The target is Peptidase M15A, with the sequence: MPESPPPDIQLAPHFRLSELVISPSGERAGLRNEPQATQVRNLRRTAQWLETLRGALGCPITVLSGYRSPAVNKLVGGSNQSAHLRGLAADFIAPAFGSPRAVCERVLSLGLSFDKLMFDQLIYEGSWVHVGLAEVGAPMRNQVLTAVFAKGVPTQYRAGLV

The starting design is a 77-residue minibinder: DLETMKKIIKDAKERFGISDDLYNKAMSAAEKKADKPPVDMFAAVLKSIGEDPGPQTKNILKFLHEESLKNFYPGYQ

Predicted structure:
């Protein structure tokens, strides 16, 4: 293993770089998951988004996934269009606050009422929440989706929280 | 399916040294949802693991998430 240890940068008051980069399945497979400078800048924006949500929820957020290198993304079967490849997405839960559905509902309330938590994409999976941000300078789509499992086919999506 | 989830939990135990108690809780949570969609089974396993915080809990949850993507969500964003 190449072992220049990555610095564990504080991206936001409650979010370190390692929390958005560590991939245990990637590590088991001997894959590197090291973001480049551009992805680190994007992860700072993503972490700041999570920090704002954390403040609004009043409880900790557990990040399940942040940056995925092309190799890690391929390992987990992710879309080649995934914002995780750019450091612009995170999958997360906040169990002390409530269900992933309740978290999604709070994100929508904050975006609609206060313009505090704008997003490009919000996906409710049932067991976690995915947020995606647009590139700096690009408009946010405010896309809301529910991921639907279907055996033997690529992941399907329904519009809204369903 | 239940057998895939059980393999994932077993892999997590081997990699992270999950206690026998937590392993049995996670296995029981999966078994109680054996006739439900994978999302319900996975949610029950995550809840079971997350209720017993320890130094490896975040890494275990990340592993379970990645393995669930790999096994149940091809093409996920």
């Amino acid at each position: 293993m190449p072992e220049s240890p990555p610095p564990d940068i504080q991206l936001a008051p409650h979010f370190r770089l390692s929390e958005l980069v560590i991939s245990p399945s990637g590590e088991r497979a001997g894959l590197r998951n090291e973001p480049q400078a551009t992805q680190v800048r994007n992860l700072r924006r993503t972490a700041q988004w999570l920090e704002t949500l954390r403040g609004a929820l009043g409880c900790p957020i557990t990040v399940l996934s942040g940056y995925r290198s092309p190799a890690v993304n391929k390992l987990v079967g992710g879309s080649n269009q995934s914002a995780h490849l750019r450091g612009l997405a995170a999958d997360f839960i906040a169990p002390a606050f409530g269900s992933p559905r309740a978290v999604c509902e709070r994100v929508l309330s904050l975006g609609l009422s206060f313009d505090k938590l704008m997003f490009d994409q919000l996906i409710y999976e049932g067991s976690w929440v995915h947020v995606g941000l647009a590139e700096v300078g690009a408009p946010m789509r405010n896309q809301v989706l529910t991921a639907v499992f279907a055996k033997g086919v690529p992941t399907q999506y329904r519009a809204g929280l369903v | 399916d239940l057998e895939t989830m059980k393999k994932i939990i077993k892999d997590a135990k081997e990699r992270f040294g999950i206690s026998d108690d937590l392993y049995n809780k996670a296995m029981s949570a999966a078994e109680k949802k054996a006739d439900k969609p994978p999302v319900d089974m996975f949610a029950a396993v995550l809840k079971s693991i997350g209720e017993d915080p320890g130094p490896q809990t975040k890494n275990i949850l990340k592993f379970l998430h990645e393995e669930s993507l790999k096994n149940f969500y091809p093409g996920y964003q």

The site runs from a polar stretch of the target (E19, S23, S25 and R28), across the nonpolar side chains of L64, V76 and W128, to F149 and Y157. The binder meets it mainly with helix 4 and the tail that follows, supported by helices 1 and 3. All structures and effects on binding described here come from computation rather than experiment. Each step mutates the parent sequence, the best design so far, and only an improvement is carried forward.

Step 1 combines D11L, E67P and F72Y. Binder D11 and E67 form salt bridges with target R28, E67 also hydrogen-bonds to target S25, and F72 grazes target F149. In the prediction, the trio appears to compromise binding severely. No reliable pose emerges, perhaps because proline disrupts helix 4 while both acidic partners of R28 disappear.

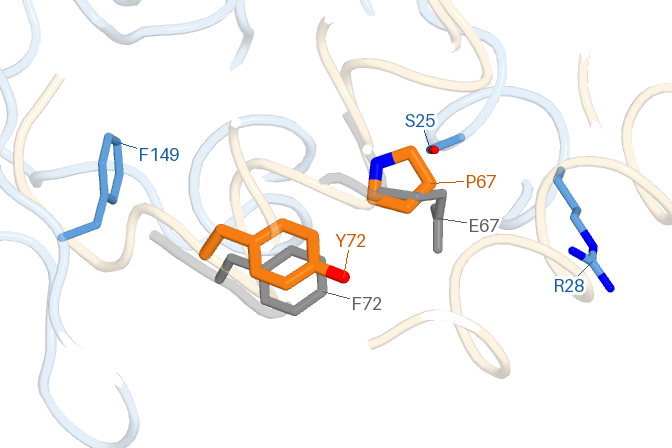
F72Y and E67P, with old side chains in gray, new ones in orange, and target S25, R28 and F149 in blue. These views use one predicted model apiece and draw its polar contacts as dashes; a bond that most other predictions lack is treated as absent in the text.

Step 2 makes L46T, E67H and L69V. Binder L46 rests on target S127, E67 holds target S25 and R28, and L69 covers target V76 and W128. The modelled interface is plausibly less stable afterward. T46 meets target P95 and V69 keeps the leucine's partners, but H67 has no lasting contact and binder D11 loses its salt bridge. A looser hold on target R28 may be responsible.

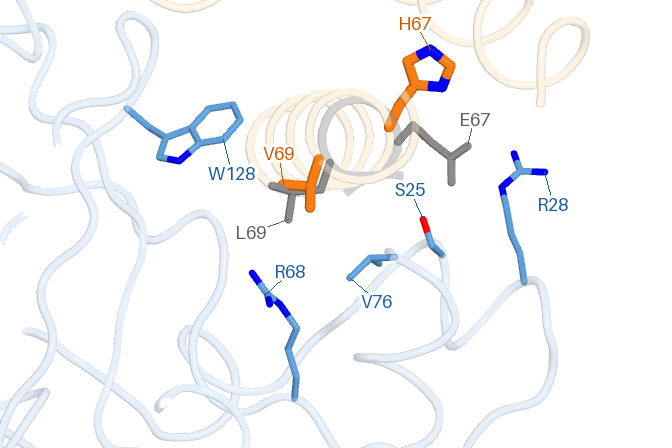
L69V and E67H beside target S25, R28, V76 and W128.

Step 3 introduces D11Y, R15W and Y73V. Binder D11 and R15 pair with target R28 and E27 respectively, while Y73 hydrogen-bonds to target E125 and lies against W128 and F149. Predicted affinity decreases relative to the parent sequence. Both new rings lean on target R28, but V73 only brushes target P154. Lost charge pairs and reduced tail packing could each contribute.

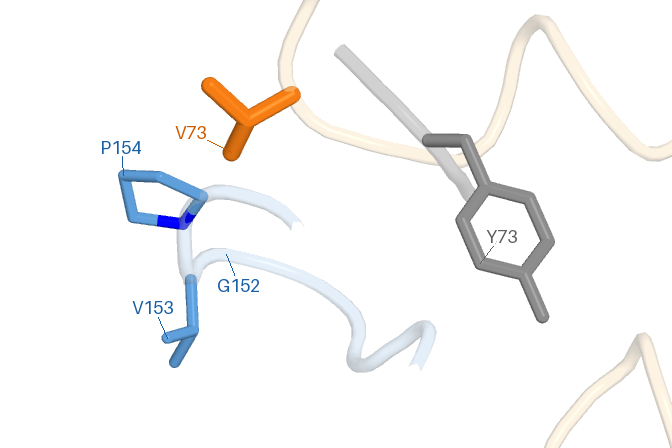
Y73V near target G152, V153 and P154, with the old binder laid onto the new pose.

Step 4 tests L69W, F72V and Q77H. Binder L69 touches target V76 and W128, F72 skims target F149, and Q77 lies on target I123 and Y157, its backbone bonding to S82 and Y157. As modelled, the set appears to compromise binding. H77 gains a hydrogen bond to target H130, but W69 leaves target V76 and V72 finds no stable partner, losses that may outweigh the gain.

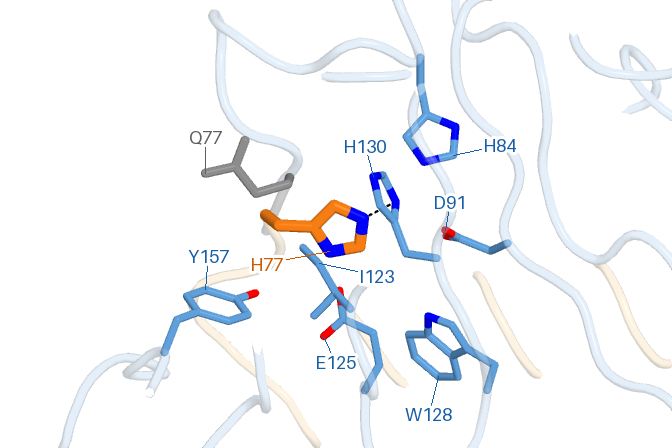
Q77H among target I123, E125, H130 and Y157.

Step 5 makes F72E alone, replacing a ring that only grazes target F149. The computed interface is plausibly far less stable. E72 holds no target residue, and both the salt bridge from binder E67 to target R28 and the hydrogen bond from binder Y76 to target W128 vanish. The ring's own contact hardly explains so large an effect, so it may help position the end of helix 4.

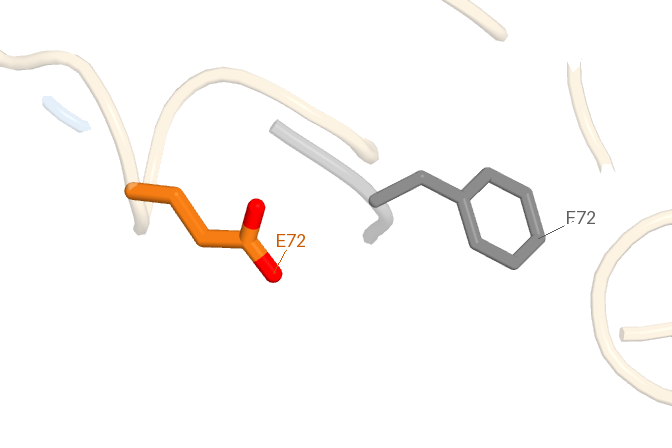
F72E, with the old binder laid onto the new pose and no target residue close enough to draw.

Step 6 is P38A, at a helix 3 residue with no persistent target contact. Expected affinity falls below that of the parent sequence. Alanine makes no such contact either, and the interface does not explain the result.

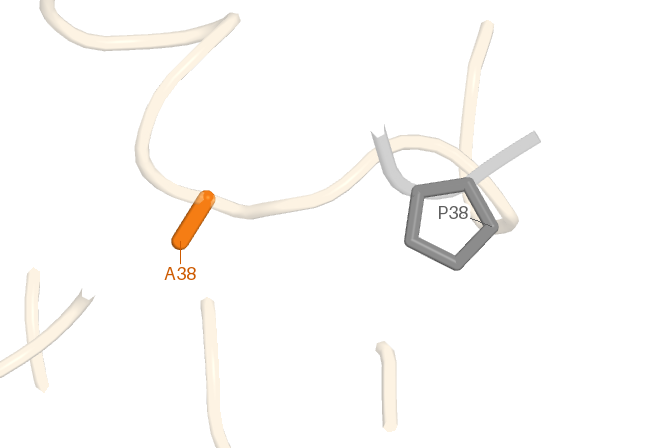
P38A, with the old binder laid onto the new pose and no target residue in range.

Step 7 combines L69S, Y73M and Q77G. Binder L69 sits on target V76 and W128, Y73 on target E125, W128 and F149, and Q77 on target I123 and Y157. In the prediction, the combination appears roughly neutral. S69 and G77 make only glancing contacts, while M73 still reaches target W128 and F149, suggesting that a flexible nonpolar chain can stand in for the ring.

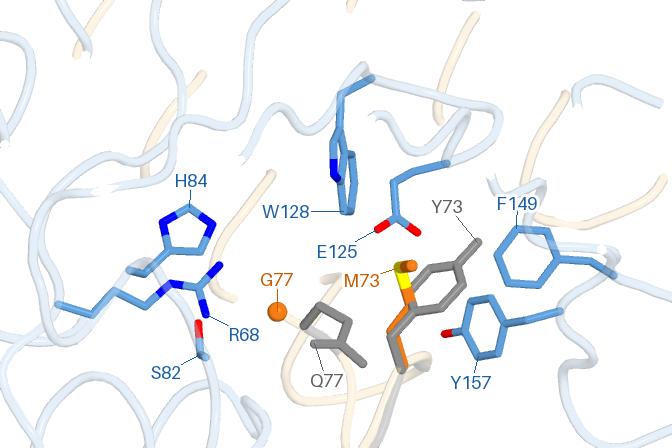
Q77G and Y73M with target S82, E125, W128, F149 and Y157.

Step 8 pairs G75D with Y76W. The backbones of binder G75 and Y76 hydrogen-bond to target G77 and S79, and the tyrosine ring nestles among target E125, W128 and Y157. The modelled interface is plausibly much less stable. Both new residues scarcely reach the target, and binder P74 loses its bonds to target T155. The tail probably cannot seat this bulkier pair.

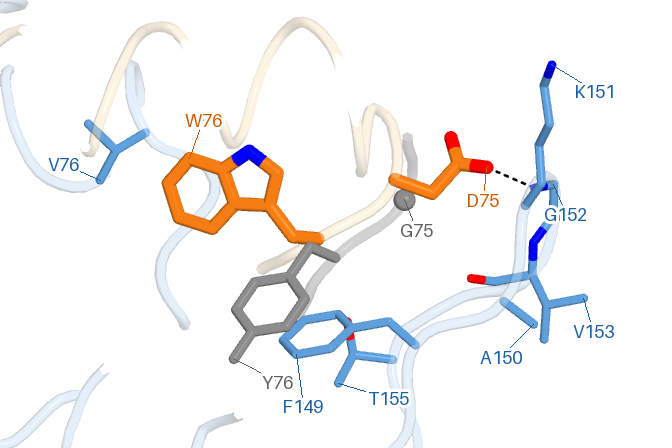
Y76W and G75D near target V76, F149 and T155, with the old binder laid onto the new pose.

Step 9 brings P38M, H65V and E66V. Binder P38 has no regular partner, H65 hydrogen-bonds to target D91 beside L64 and W128, and E66 bonds to target S23 and S25. Predicted affinity drops far below that of the parent sequence. The binder cannot be placed with confidence, possibly because valine supplies none of these side-chain bonds and suits a helix poorly.

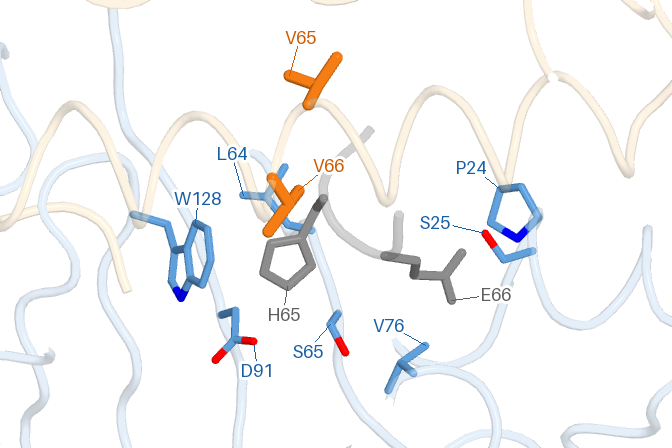
E66V and H65V near target S25, L64, D91 and W128, with the variant laid onto the earlier pose.

Step 10 makes F42L and K70R. Binder F42 lies on target S127 and W128, while K70 touches target V76, bonds to its backbone and sits near the like charge of target R28. As computed, the pair appears to boost binding, and the variant becomes the parent sequence. L42 keeps the same partners. R70 lacks the backbone bond but spreads across target L75 and V76, which may help, although neither mutation is tested alone.

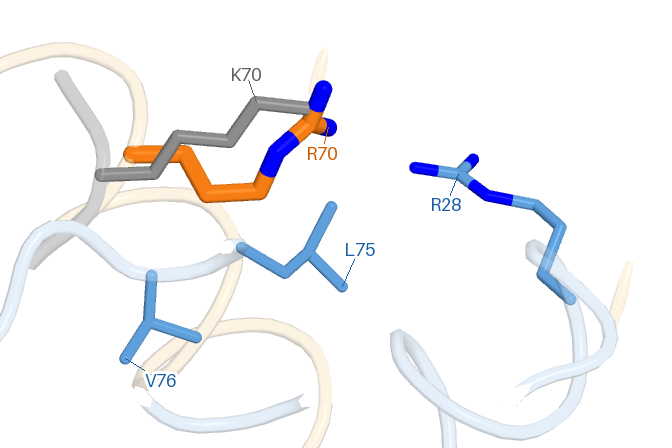
K70R beside target R28, L75 and V76.

Step 11 introduces G50S, Y73N and Y76H. In this parent, G50 grazes target P95, Y73 covers target W128 and F149, and Y76 leans on target R68 with a backbone bond to S79. Predicted affinity increases, and all three mutations are carried forward. S50 settles against target P95, and N73 keeps target F149 while adding a backbone bond to T155. H76 hydrogen-bonds to target R68 and the backbone of V76 and G78, so its small polar ring may suit this loop.

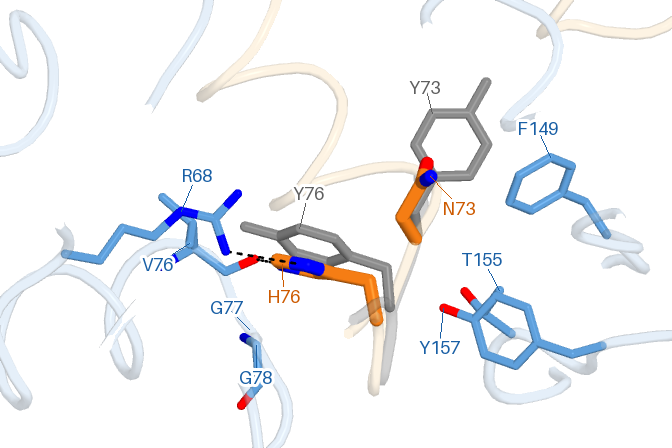
Y76H and Y73N with target R68, V76, G78, F149 and T155.

Step 12 tests D11S and R70V. Binder D11 now only brushes target R28, while R70 spans target L75 and V76 and bonds to the L75 backbone. The modelled interface is plausibly about as stable as before, and the parent stays. S11 remains peripheral and V70 retains target V76, suggesting that neither charge is essential here.

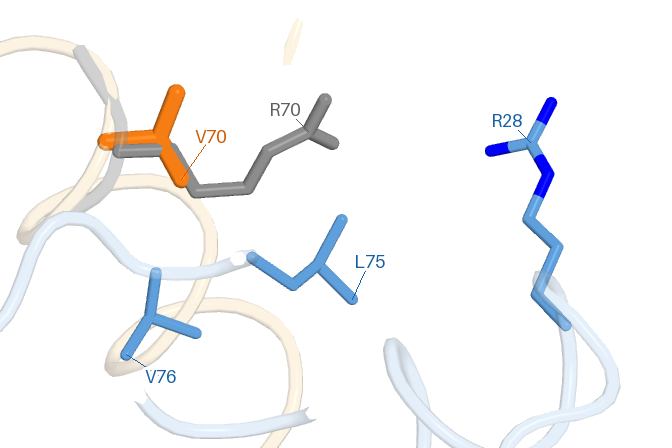
R70V beside target R28, L75 and V76.

Step 13 is K58R, at a binder lysine that forms a salt bridge with target E19. In the prediction, the mutation appears neutral and is not kept. Arginine makes the same bridge, so the positive charge probably matters more than its shape.

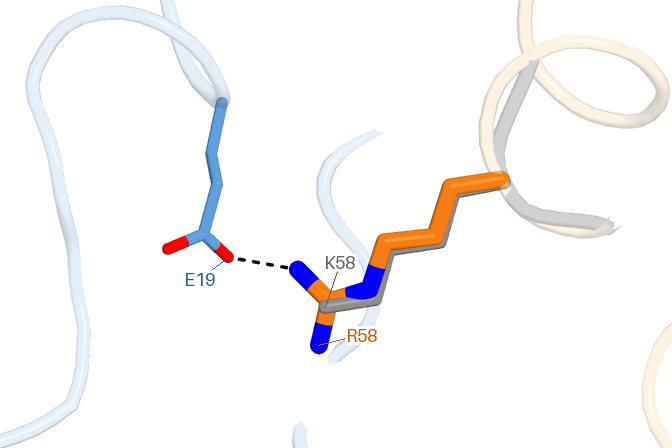
K58R with target E19.

Step 14 combines F63P, R70H and H76Y. Binder F63 rests on target P24 and R28, R70 on target L75 and V76, and H76 bonds to target R68 and the backbone around G78. Computed affinity falls sharply relative to the parent sequence. No dependable pose results. Proline within helix 4 is a likely cause, though its effect is not isolated.

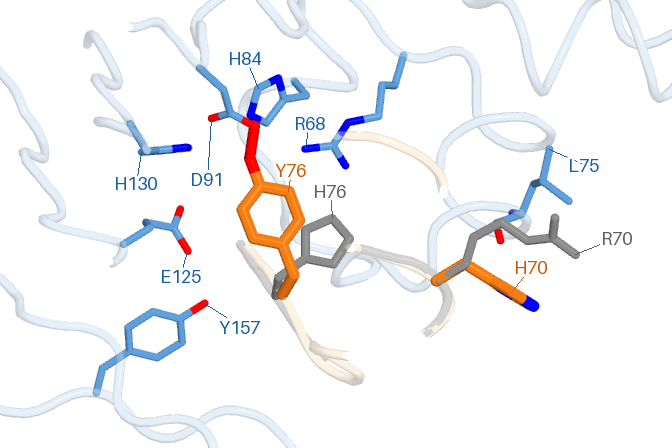
H76Y and R70H with target R68, L75, H84 and Y157.

Step 15 makes E66Y, G75L and Q77N. Binder E66 hydrogen-bonds to target S23 and S25, G75 bonds to the backbone of target G77, and Q77 lies on target I123 and Y157. The predicted interface is plausibly less stable. L75 and N77 preserve those contacts, whereas Y66 packs broadly but forms neither serine bond. Extra packing seems a poor substitute for these polar interactions.

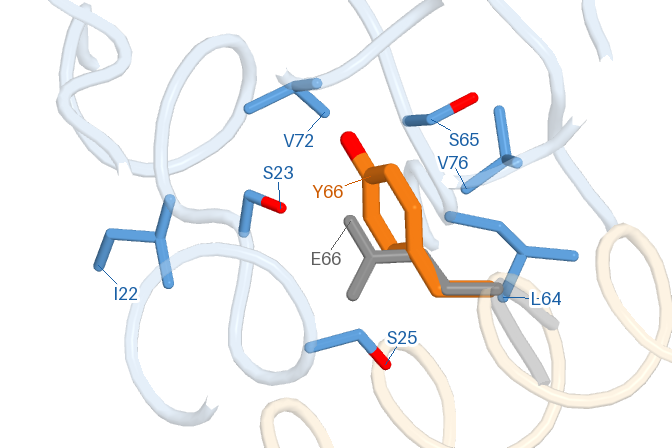
E66Y among target S23, S25, S65 and V76.

Step 16 brings E66L, E67Q and F72I. Between them, the binder glutamates engage target S23, S25, R28 and V76, while F72 skims target F149. As modelled, the set appears to compromise binding greatly. None of the new residues keeps a stable contact, and binder L69 leaves target V76, as though helix 4 has lost its polar anchor.

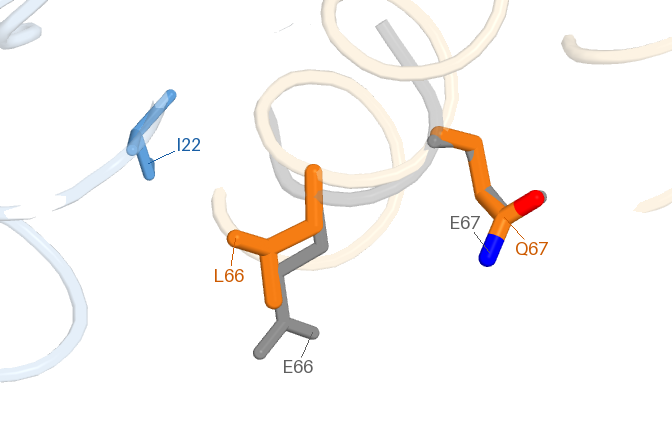
E66L and E67Q near target I22, with the old binder laid onto the new pose.

Step 17 is N73F alone. Binder N73 touches target F149 and bonds through its backbone to target T155. Predicted affinity increases relative to the parent sequence, and the mutation is kept. F73 retains both contacts and also reaches target W128. Its nonpolar ring probably fits these two aromatic neighbors well enough to offset hydrogen bonds lost elsewhere.

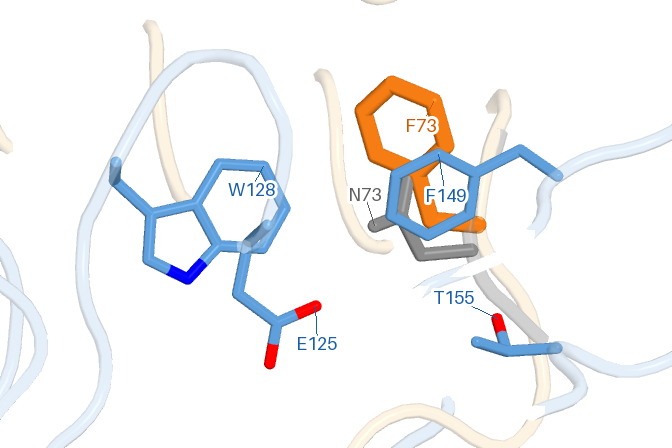
N73F with target E125, W128, F149 and T155.

The best design carries F42L, G50S, K70R, Y73F and Y76H. Its interface is confidently modelled, and it is predicted to bind far better than the start: DLETMKKIIKDAKERFGISDDLYNKAMSAAEKKADKPPVDMLAAVLKSISEDPGPQTKNILKFLHEESLRNFFPGHQ

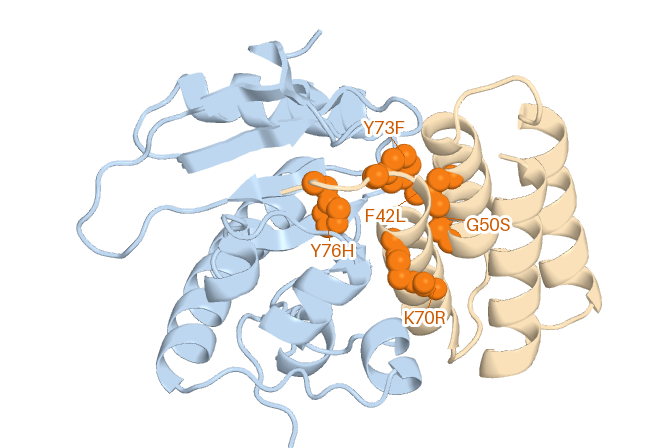
The whole final complex, with the target pale blue, the binder pale orange and side chains that differ from the start as orange spheres.

Against this target, the predictions favor an unbroken helix 4 with well-matched polar groups: lysine or arginine at binder position 58 for target E19, histidine at 65 for target D91, and glutamates at 66 and 67 for target S23, S25 and R28. The evidence for positions 65 to 67 comes only from combined mutations. In the tail, phenylalanine at 73 is favored over asparagine against target W128 and F149, and the best design follows the target's backbone with glycine at 75 and histidine at 76. It also uses leucine at 42 against target W128 and a side chain at 70 that can pack against target V76. Binder positions 69 and 77 seem more forgiving. The predictions disfavor variants that put proline in helix 4, remove its glutamates at 66 and 67, or crowd 75 and 76 together. They also favor keeping binder P38 and F72, whose replacement is costly even though they make little contact with the target.